Biochemist: The target is a bacterial glycosyltransferase family 2 protein, possibly a single domain of it, and the binder is a nanobody.
Target sequence: MMKNQPLVSIITPFLNTETFIREAIESVLIQSYENWELLLVDDGSTDGSTAIAQEYASLYPEKVHYLDHDGHQNCGKSTSRNLGISKAKGKYIAFLDADDVFLPQKLEQQVAILESQPETGTGYGAHSTLA
Starting nanobody, the first template: QVQLQESGGGLVQAGGSLRLSCAASGRTLSGYIMGWFRQAPGKEREFVAAITWGGSVTYDADSVKGRFAISRDNAKNTVYLQMNSLKPEDTAVYYCAAQKNPGLVSPSGRYDYWGQGTQVTVSS

Structure prediction before any mutation:
């Protein structure tokens, strides 16, 4: 049942998404695939987004991680994704925008697809990216 | 240690409604995913519904979808199950359950704490 369950690093950059980010985070908490980590990368938010992300990191410290740029700066979405990638420990990378959600079987289905294929080495730092 | 206590069960006619409550004591349920399960005589325990800590995501079993709604009030440390359009096959002991460890949310997921159950009986 739990065999061949590689770690998935989910990267969620966010900026001023206080009305959406809670649902995005909670869509990860309910994934049928259990071996994930969530990296919430704050891109200099000035609304309640930071407090929400920090709340979940405090509640789930083994799986949910809050990341910030030096000085709480707005560095842009691509730079925030790269910060998340640099801290990711998973075999696979998944991106989740802070205003979006994963369906409950998202990770399970995507990992099953990639595990059924010859390894192609698509990720930076030996990661492969989920669709 | 967390203790979960269900209430609101009873006898109801088919087509009726009940609202179950699950009050927690001993500690707050911060970060817990809450679920409802049920077990009819001679059957395995089955999943009914679950709700995330923030309440943004809920799951319902297919057998109750559109009829039952889970909710929670974190300030009262309480979880609810609103049961509408009840059928005789909904007759069971209903259990509240709590799980802290995300990534195990499923009908067969591991729940750390369980209530003692409340009987719901739906007559035809």
């Amino acid at each position: 049942m739990m065999k061949n369950q590689p770690l998935v690093s989910i990267i969620t950059p966010f900026l001023n998404t206080e009305t959406f980010i809670r649902e995005a985070i909670e869509s990860v908490l309910i994934q049928s695939y259990e071996n994930w980590e969530l990296l919430l990368v704050d891109d200099g938010s000035t609304d309640g987004s930071t407090a929400i992300a920090q709340e979940y990191a405090s509640l789930y410290p083994e799986k949910v991680h809050y990341l910030d740029h030096d000085g709480h700066q707005n560095c842009g979405k691509s730079t925030s994704r790269n910060l998340g990638i640099s801290k990711a420990k998973g075999k696979y990378i998944a991106f989740l925008d802070a205003d979006d959600v994963f369906l409950p079987q998202k990770l399970e289905q995507q990992v099953a697809i990639l595990e059924s294929q010859p390894e192609t080495g698509t990720g930076y730092g030996a990661h492969s990216t989920l669709a | 240690q967390v203790q979960l206590q269900e209430s609101g069960g009873g006898l109801v006619q088919a087509g009726g409604s009940l609202r179950l409550s699950c009050a927690a004591s001993g500690r707050t349920l911060s970060g817990y995913i809450m679920g409802w399960f049920r077990q009819a005589p001679g059957k395995e325990r089955e999943f009914v519904a679950a709700i995330t800590w923030g309440g943004s995501v809920t799951y319902d079993a297919d057998s109750v979808k559109g009829r039952f709604a889970i909710s929670r009030d974190n300030a009262k440390n309480t979880v609810y199950l609103q049961m509408n359009s009840l059928k005789p096959e909904d007759t069971a002991v209903y259990y509240c359950a709590a799980q802290k460890n995300p990534g195990l949310v499923s009908p067969s997921g591991r729940y750390d704490y369980w209530g003692q159950g409340t009987q719901v009986t739906v007559s035809s």
Nothing here was measured in a lab: the structures are computed, and each effect is called from a structure prediction model's own score for the interface. Residues are numbered sequentially along each chain. First, S56A in CDR2 together with L104I in CDR3. Is predicted binding to the target preserved, improved or reduced?

Structural biologist: Preserved, as far as the prediction can tell, so the template stays as it is. S56 sits against the target's E23 and E26, and its backbone hydrogen-bonds to E26. A56 keeps all of that. L104 rests against the target's E34, while I104 only grazes I30, Q31 and E34. The likely reason for so little change is that both replacements are modest in size and the CDR2 contacts survive.

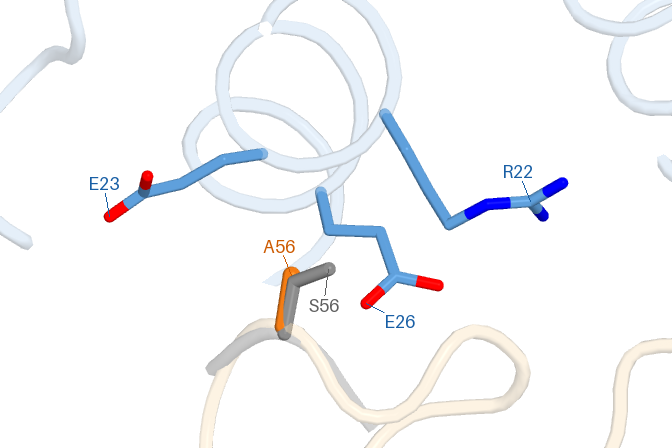
S56A, with the old side chain in gray, the new one in orange and the target's R22, E23 and E26 in blue. Only one of the repeated predictions is pictured each time, with dashes for its possible hydrogen bonds; the text follows the consensus of the predictions, so the two can differ.

Biochemist: Now T52V in CDR2, again with L104I. What happens to predicted binding if we go with the pair?

Structural biologist: It gets much weaker, and neither replacement is kept. In the template, T52 hydrogen-bonds to the target's E26 and rests against it; L104 sits against E34. Valine is close to threonine in size but has no hydroxyl, so it can't make that side-chain bond. Still, the model gives no pose for this variant that we can trust, so the new contacts can't be read and the drop can't be pinned on either residue.

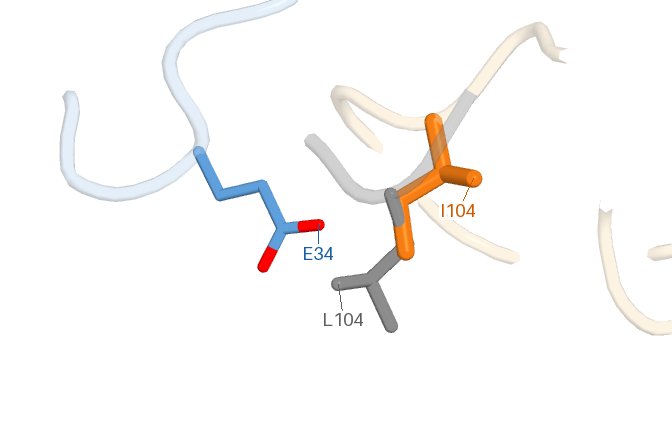
L104I, shown with the target's E34.

Biochemist: Keep T52V, but pair it with S108A, further along CDR3. Does that compromise predicted binding relative to the template?

Structural biologist: Yes, severely, and the template is unchanged. T52 has the same contacts with the target's E26 as before, while S108 has no lasting contact with the target to lose. The new pose is again unreliable. T52V is common to both failures, which draws suspicion to it in this background, but it hasn't been tested alone.

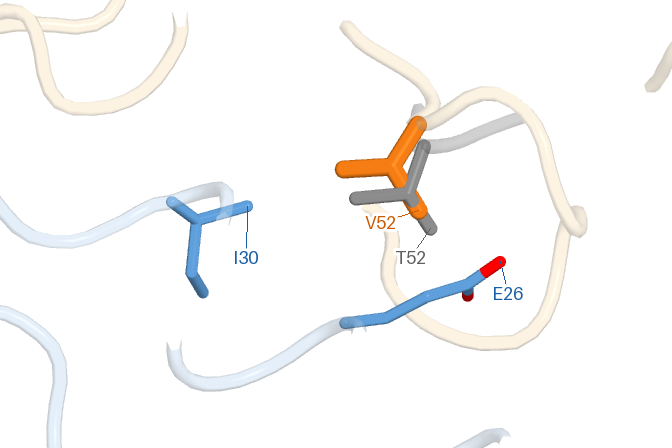
T52V, shown with the target's E26 and I30.

Biochemist: Two more in CDR3: L104G, which removes a side chain, and G109E, which adds a charged one. If they were made, would you call the result a stronger or weaker predicted binder?

Structural biologist: Stronger, so both are carried forward. It isn't obvious why. G104 gives up leucine's place against the target's E34 and only skims Q31 through E34, and E109 makes no lasting contact. Elsewhere, I33 now rests against L29 and T52 against I30, while S56 trades its packing on E23 and E26 for a further hydrogen bond to E26. The contacts don't say which replacement helps.

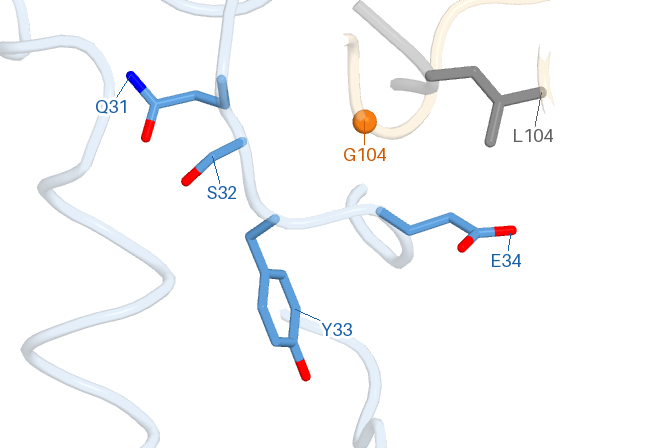
L104G, shown with the target's Q31, S32, Y33 and E34.

Biochemist: From that new template, G103N and G104L put side chains on two neighboring CDR3 glycines. What do they do to the predicted strength of the complex?

Structural biologist: They weaken it greatly, and both are dropped. N103 settles against the target's E34 and L104 against S32, and W53 gains a hydrogen bond to E55. In exchange, I33 leaves L29, T52 leaves I30, and R110 no longer packs against E34. Asparagine's extra bulk where glycine was may be part of the problem, but with gains and losses this mixed, the contacts don't explain so large a fall.

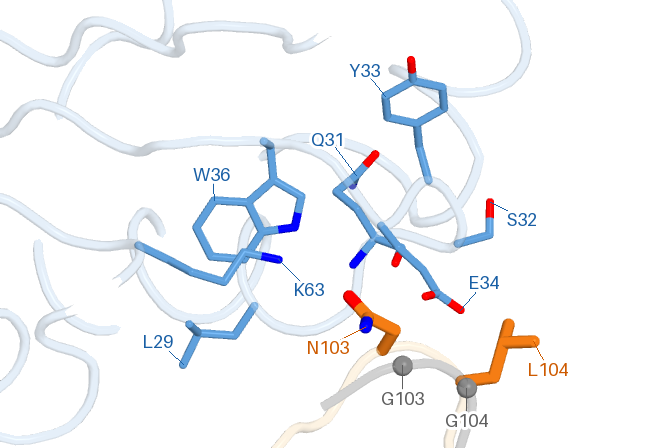
G103N and G104L, with the old binder laid onto the new pose, near the target's L29, Q31, S32, Y33, E34, W36 and K63.

Biochemist: G54A in CDR2 with G104K in CDR3, then. Is predicted binding preserved, improved or reduced?

Structural biologist: Reduced, by a wide margin; the template stands. A54 keeps the backbone hydrogen bond to the target's E26. K104 looks good on paper: it sits against the acidic E34, and its backbone bonds to that of Q31. But the whole pose shifts, and the contacts of I33 with L29, T52 with I30 and R110's packing on E34 all disappear. One plausible reading is that a favorable local charge pairing doesn't repay a disturbed interface.

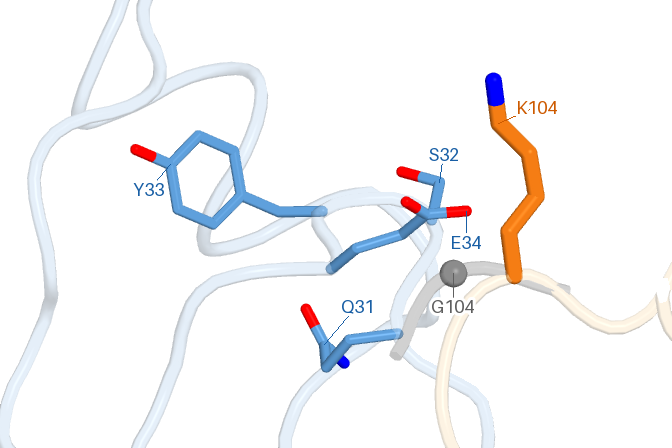
G104K, shown with the target's Q31, S32, Y33 and E34.

Biochemist: What happens to predicted binding with W53R in CDR2 and G104N in CDR3?

Structural biologist: It becomes far weaker, so neither is adopted. In this template W53 lightly touches the target's E26, E55, L59 and Y60, and G104 skims Q31 through E34. An arginine might be attracted to those two glutamates, but it gives up tryptophan's broad aromatic surface, which may matter beside L59 and Y60. That's tentative: the variant's pose is unreliable and two residues changed.

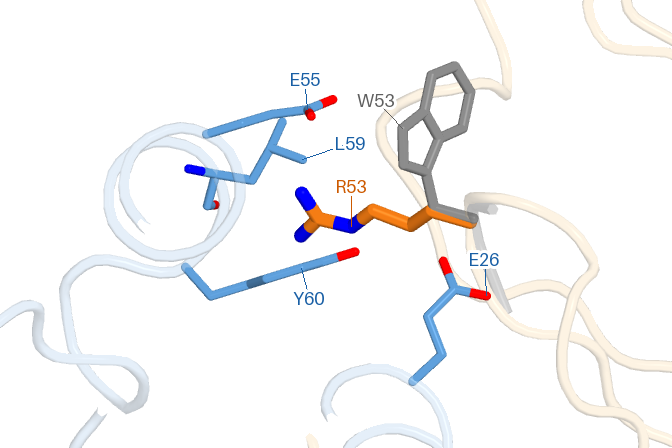
W53R, with the variant laid onto the earlier design's pose, near the target's E26, E55, L59 and Y60.

Biochemist: Next, S30G in CDR1 and R110S in CDR3. Do they compromise predicted binding relative to the template?

Structural biologist: Yes, heavily, and they aren't kept. S30 merely grazes the target's L59, and G30 loses even that. R110 forms a salt bridge with E34 and packs against it; S110 makes no lasting contact. Serine carries no charge, so losing the salt bridge is the likelier cause, though S30G came along with it.

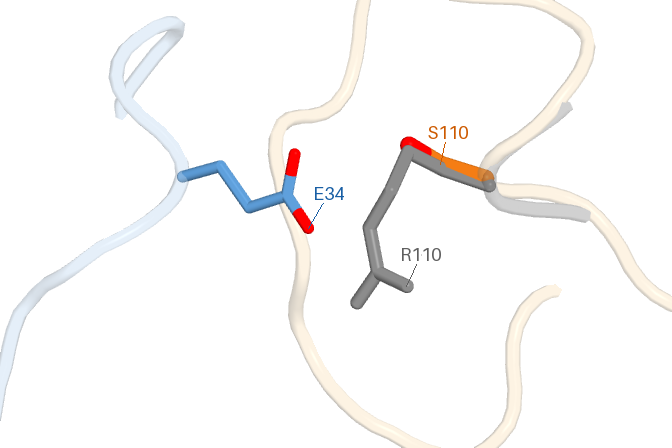
R110S, shown with the target's E34.

Biochemist: S56A returns, now with G104I. Would you call the result a stronger or weaker predicted binder?

Structural biologist: Stronger, and both join the template. A56 loses serine's side-chain bond to the target's E26 but keeps the backbone one, and rests against R22, E23 and E26. I104 sits against S32, and the backbone of G103 now bonds to that of L29. I33 and T52 lose their contacts with L29 and I30. There's a useful comparison here: this design differs from the very first variant only by G109E. That one matched the start and this one beats it, so E109 is predicted to help in this setting, even though it has no steady contact to explain how.

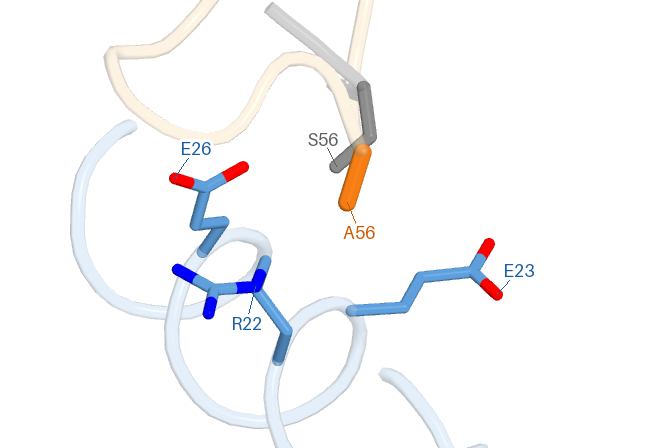
S56A, shown with the target's R22, E23 and E26.

Biochemist: On that template, what do G103R and I104N, side by side in CDR3, do to the predicted strength of the complex?

Structural biologist: They weaken it drastically, so the template keeps G103 and I104. G103 has its backbone bond to the target's L29, and I104 rests against S32. Arginine is far larger than glycine and may not fit there, while asparagine swaps a greasy side chain for a polar one. With no dependable pose, their shares can't be separated.

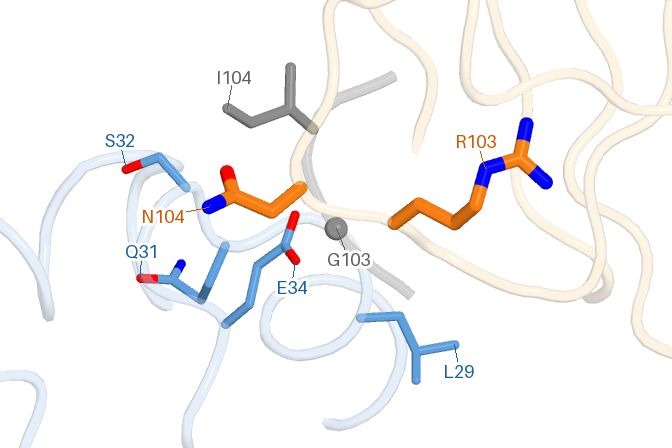
G103R and I104N, with the variant laid onto the earlier design's pose, near the target's L29, Q31, S32 and E34.

Biochemist: G103R again, but with A56I in CDR2. Is predicted binding preserved, improved or reduced?

Structural biologist: Sharply reduced, and neither replacement is kept. A56 lies against the target's R22, E23 and E26, a charged patch that offers little to a bulky, nonpolar isoleucine. That may contribute, but G103R is also present in both of these failures, and again the pose can't be trusted.

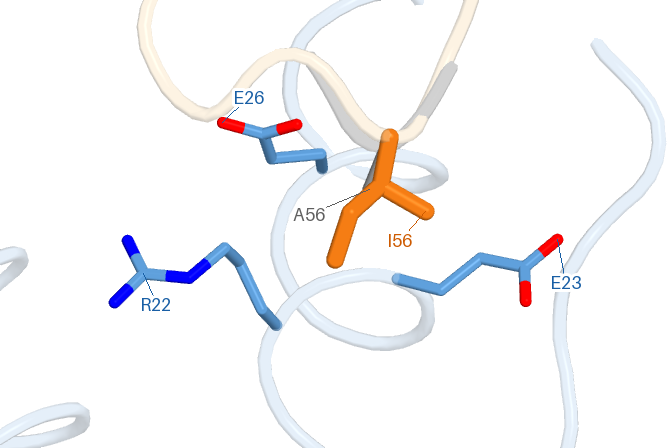
A56I, with the variant laid onto the earlier design's pose, near the target's R22, E23 and E26.

Biochemist: What if A56 goes back to serine, with G103N beside it? What happens to predicted binding?

Structural biologist: It gets much weaker, so A56 and G103 stay. Yet the contacts look richer. S56 keeps the backbone bond to the target's E26 and adds a side-chain one, though it leaves R22. N103 keeps its backbone bond to L29 and adds a hydrogen bond to E34. I104 gains contact with I30 as V105 loses it. These contacts don't explain the fall; they do show that adding hydrogen bonds needn't improve a prediction.

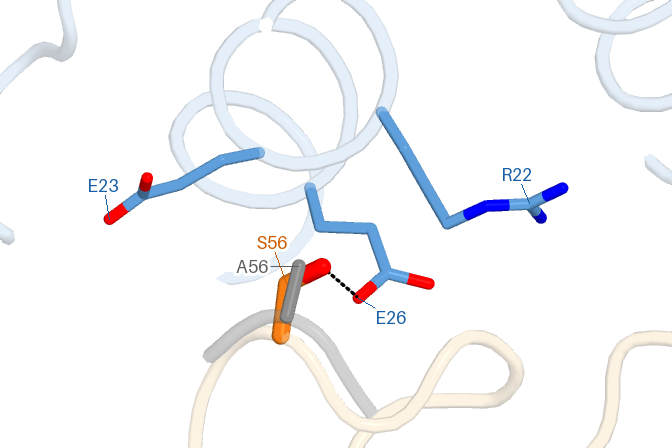
A56S, shown with the target's R22, E23 and E26.

Biochemist: P102L and G103L are next, adjacent in CDR3. Do they compromise predicted binding relative to the template?

Structural biologist: Yes, badly; the template doesn't change. P102 rests against the target's L29 and Y60, and G103 makes its backbone bond to L29. Leucine is nonpolar enough for that neighborhood, so lost greasiness is an unlikely culprit. Proline's rigidity and glycine's small size may be what's missed, but no reliable pose is available to check.

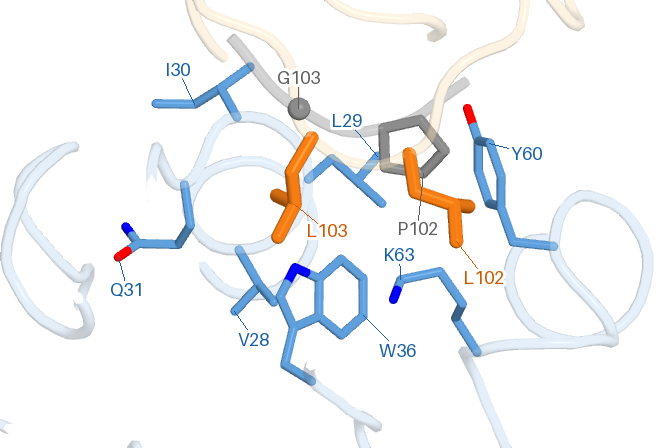
P102L and G103L, with the variant laid onto the earlier design's pose, near the target's V28, L29, I30, Q31, W36, Y60 and K63.

Biochemist: Two conservative-looking replacements: T52S in CDR2 and I104L in CDR3. Stronger or weaker, by prediction?

Structural biologist: Much weaker, so T52 and I104 remain. T52 both hydrogen-bonds to the target's E26 and rests against it. Serine keeps the hydroxyl but drops a methyl, so reduced packing is one possibility. I104 sits against S32, and leucine there is only a change of shape. The pose is uncertain, and the contacts don't settle which matters.

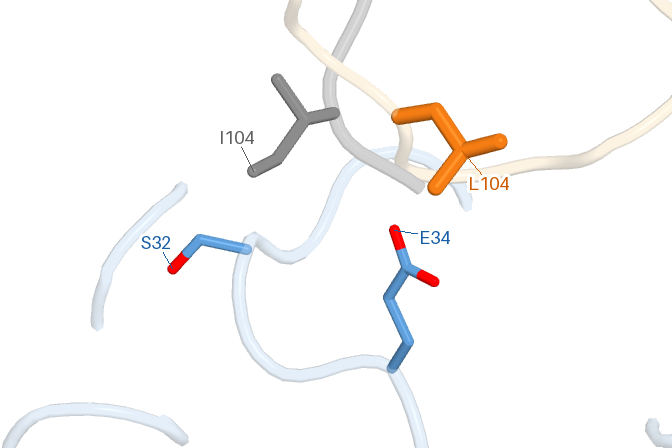
I104L, with the variant laid onto the earlier design's pose, near the target's S32 and E34.

Biochemist: What do G55S in CDR2 and R110N in CDR3 do to the predicted strength of the complex?

Structural biologist: They weaken it severely, and both are rejected. The backbone of G55 bonds to the target's E26, and R110 holds its salt bridge with E34. Asparagine is polar but uncharged, so it can't replace that salt bridge, which is the simplest explanation. It also fits the earlier R110S result, though each came with a partner.

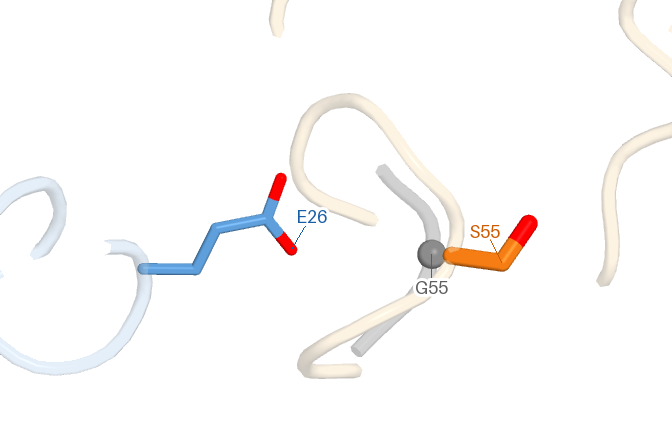
G55S, with the variant laid onto the earlier design's pose, near the target's E26.

Biochemist: Now two larger side chains, G54K in CDR2 and I104Y in CDR3. Is predicted binding preserved, improved or reduced?

Structural biologist: Reduced, very markedly; G54 and I104 stay. G54 uses its backbone to bond to the target's E26, and I104 lies against S32. Lysine's charge might suit E26, but both newcomers are much bigger than what they replace, and crowding is a reasonable guess. The pose is too uncertain to confirm it.

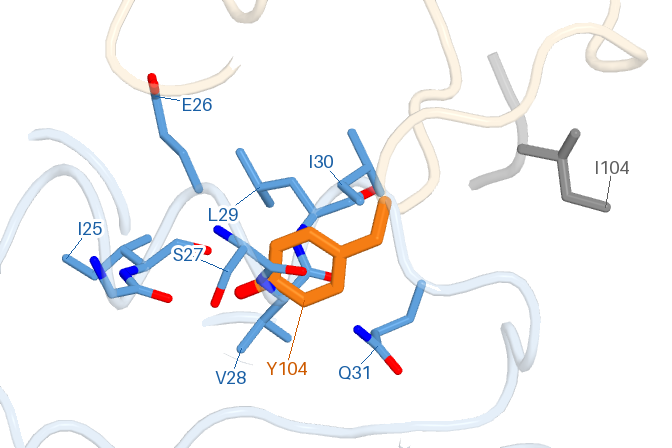
I104Y, with the variant laid onto the earlier design's pose, near the target's A24 through Q31.

Biochemist: T52V once more, this time with Y59A, also in CDR2. What happens to predicted binding?

Structural biologist: It improves, and both are carried forward. V52 gives up the hydrogen bond to the target's E26 but rests against E26 and L29, a nonpolar contact that plausibly suits valine. Y59 has no lasting contact in this template, so A59 gives none up. V57 also gains contact with E23 and a backbone bond to E26. T52V fell badly twice in the starting background, so its effect seems to depend on its surroundings, and Y59A may be part of that.

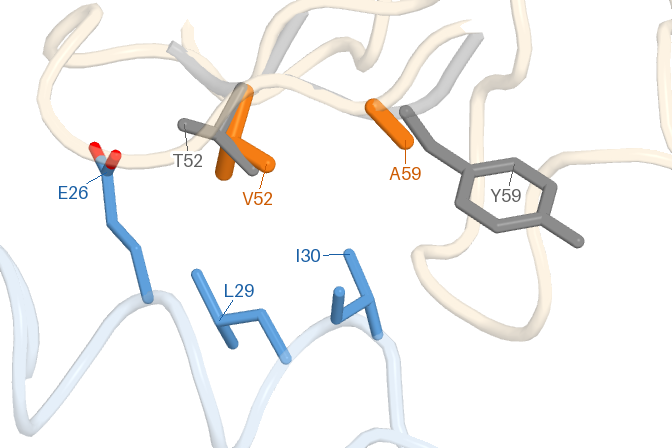
T52V and Y59A, shown with the target's E26, L29 and I30.

Biochemist: So which design ends up best?

Structural biologist: This one, predicted to be far better than the start, with T52V, S56A, Y59A, L104I and G109E, and a confidently modelled interface.
Final design: QVQLQESGGGLVQAGGSLRLSCAASGRTLSGYIMGWFRQAPGKEREFVAAIVWGGAVTADADSVKGRFAISRDNAKNTVYLQMNSLKPEDTAVYYCAAQKNPGIVSPSERYDYWGQGTQVTVSS

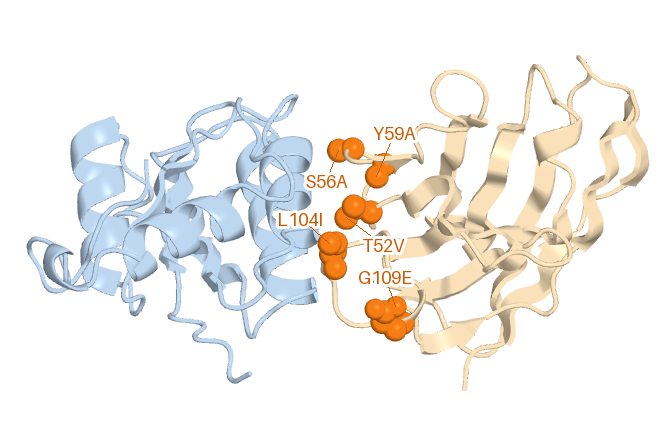
The whole final complex, with the target in pale blue, the binder in pale orange and the side chains that differ from the start as orange spheres.

Biochemist: What does this target want from a binder?

Structural biologist: The predictions favor a compact CDR2 against the target's E23 and E26. Keep glycine at 54 and 55: A54, K54 and S55 all appeared in failures, though always with partners. A small residue suits 56, where alanine does well and isoleucine came with a large loss. At 52, valine works in the final background but not in the original one. W53 is worth keeping for its aromatic contact with Y56 and L59 and its bond to E55.

In CDR3, keep P102 beside L29 and Y60, and V105 against I30. Leave G103 alone: asparagine, arginine and leucine all came with steep losses, never tested singly. Position 104 depends on context; isoleucine serves the final design, while lysine, asparagine and tyrosine appeared only in failures. R110 should stay positively charged to pair with E34. E109 is favored too, for reasons the contacts don't show.

Above all, avoid judging a replacement by its new hydrogen bonds alone, and avoid bulk where glycine fits closely. Whether any of these designs truly binds remains to be measured.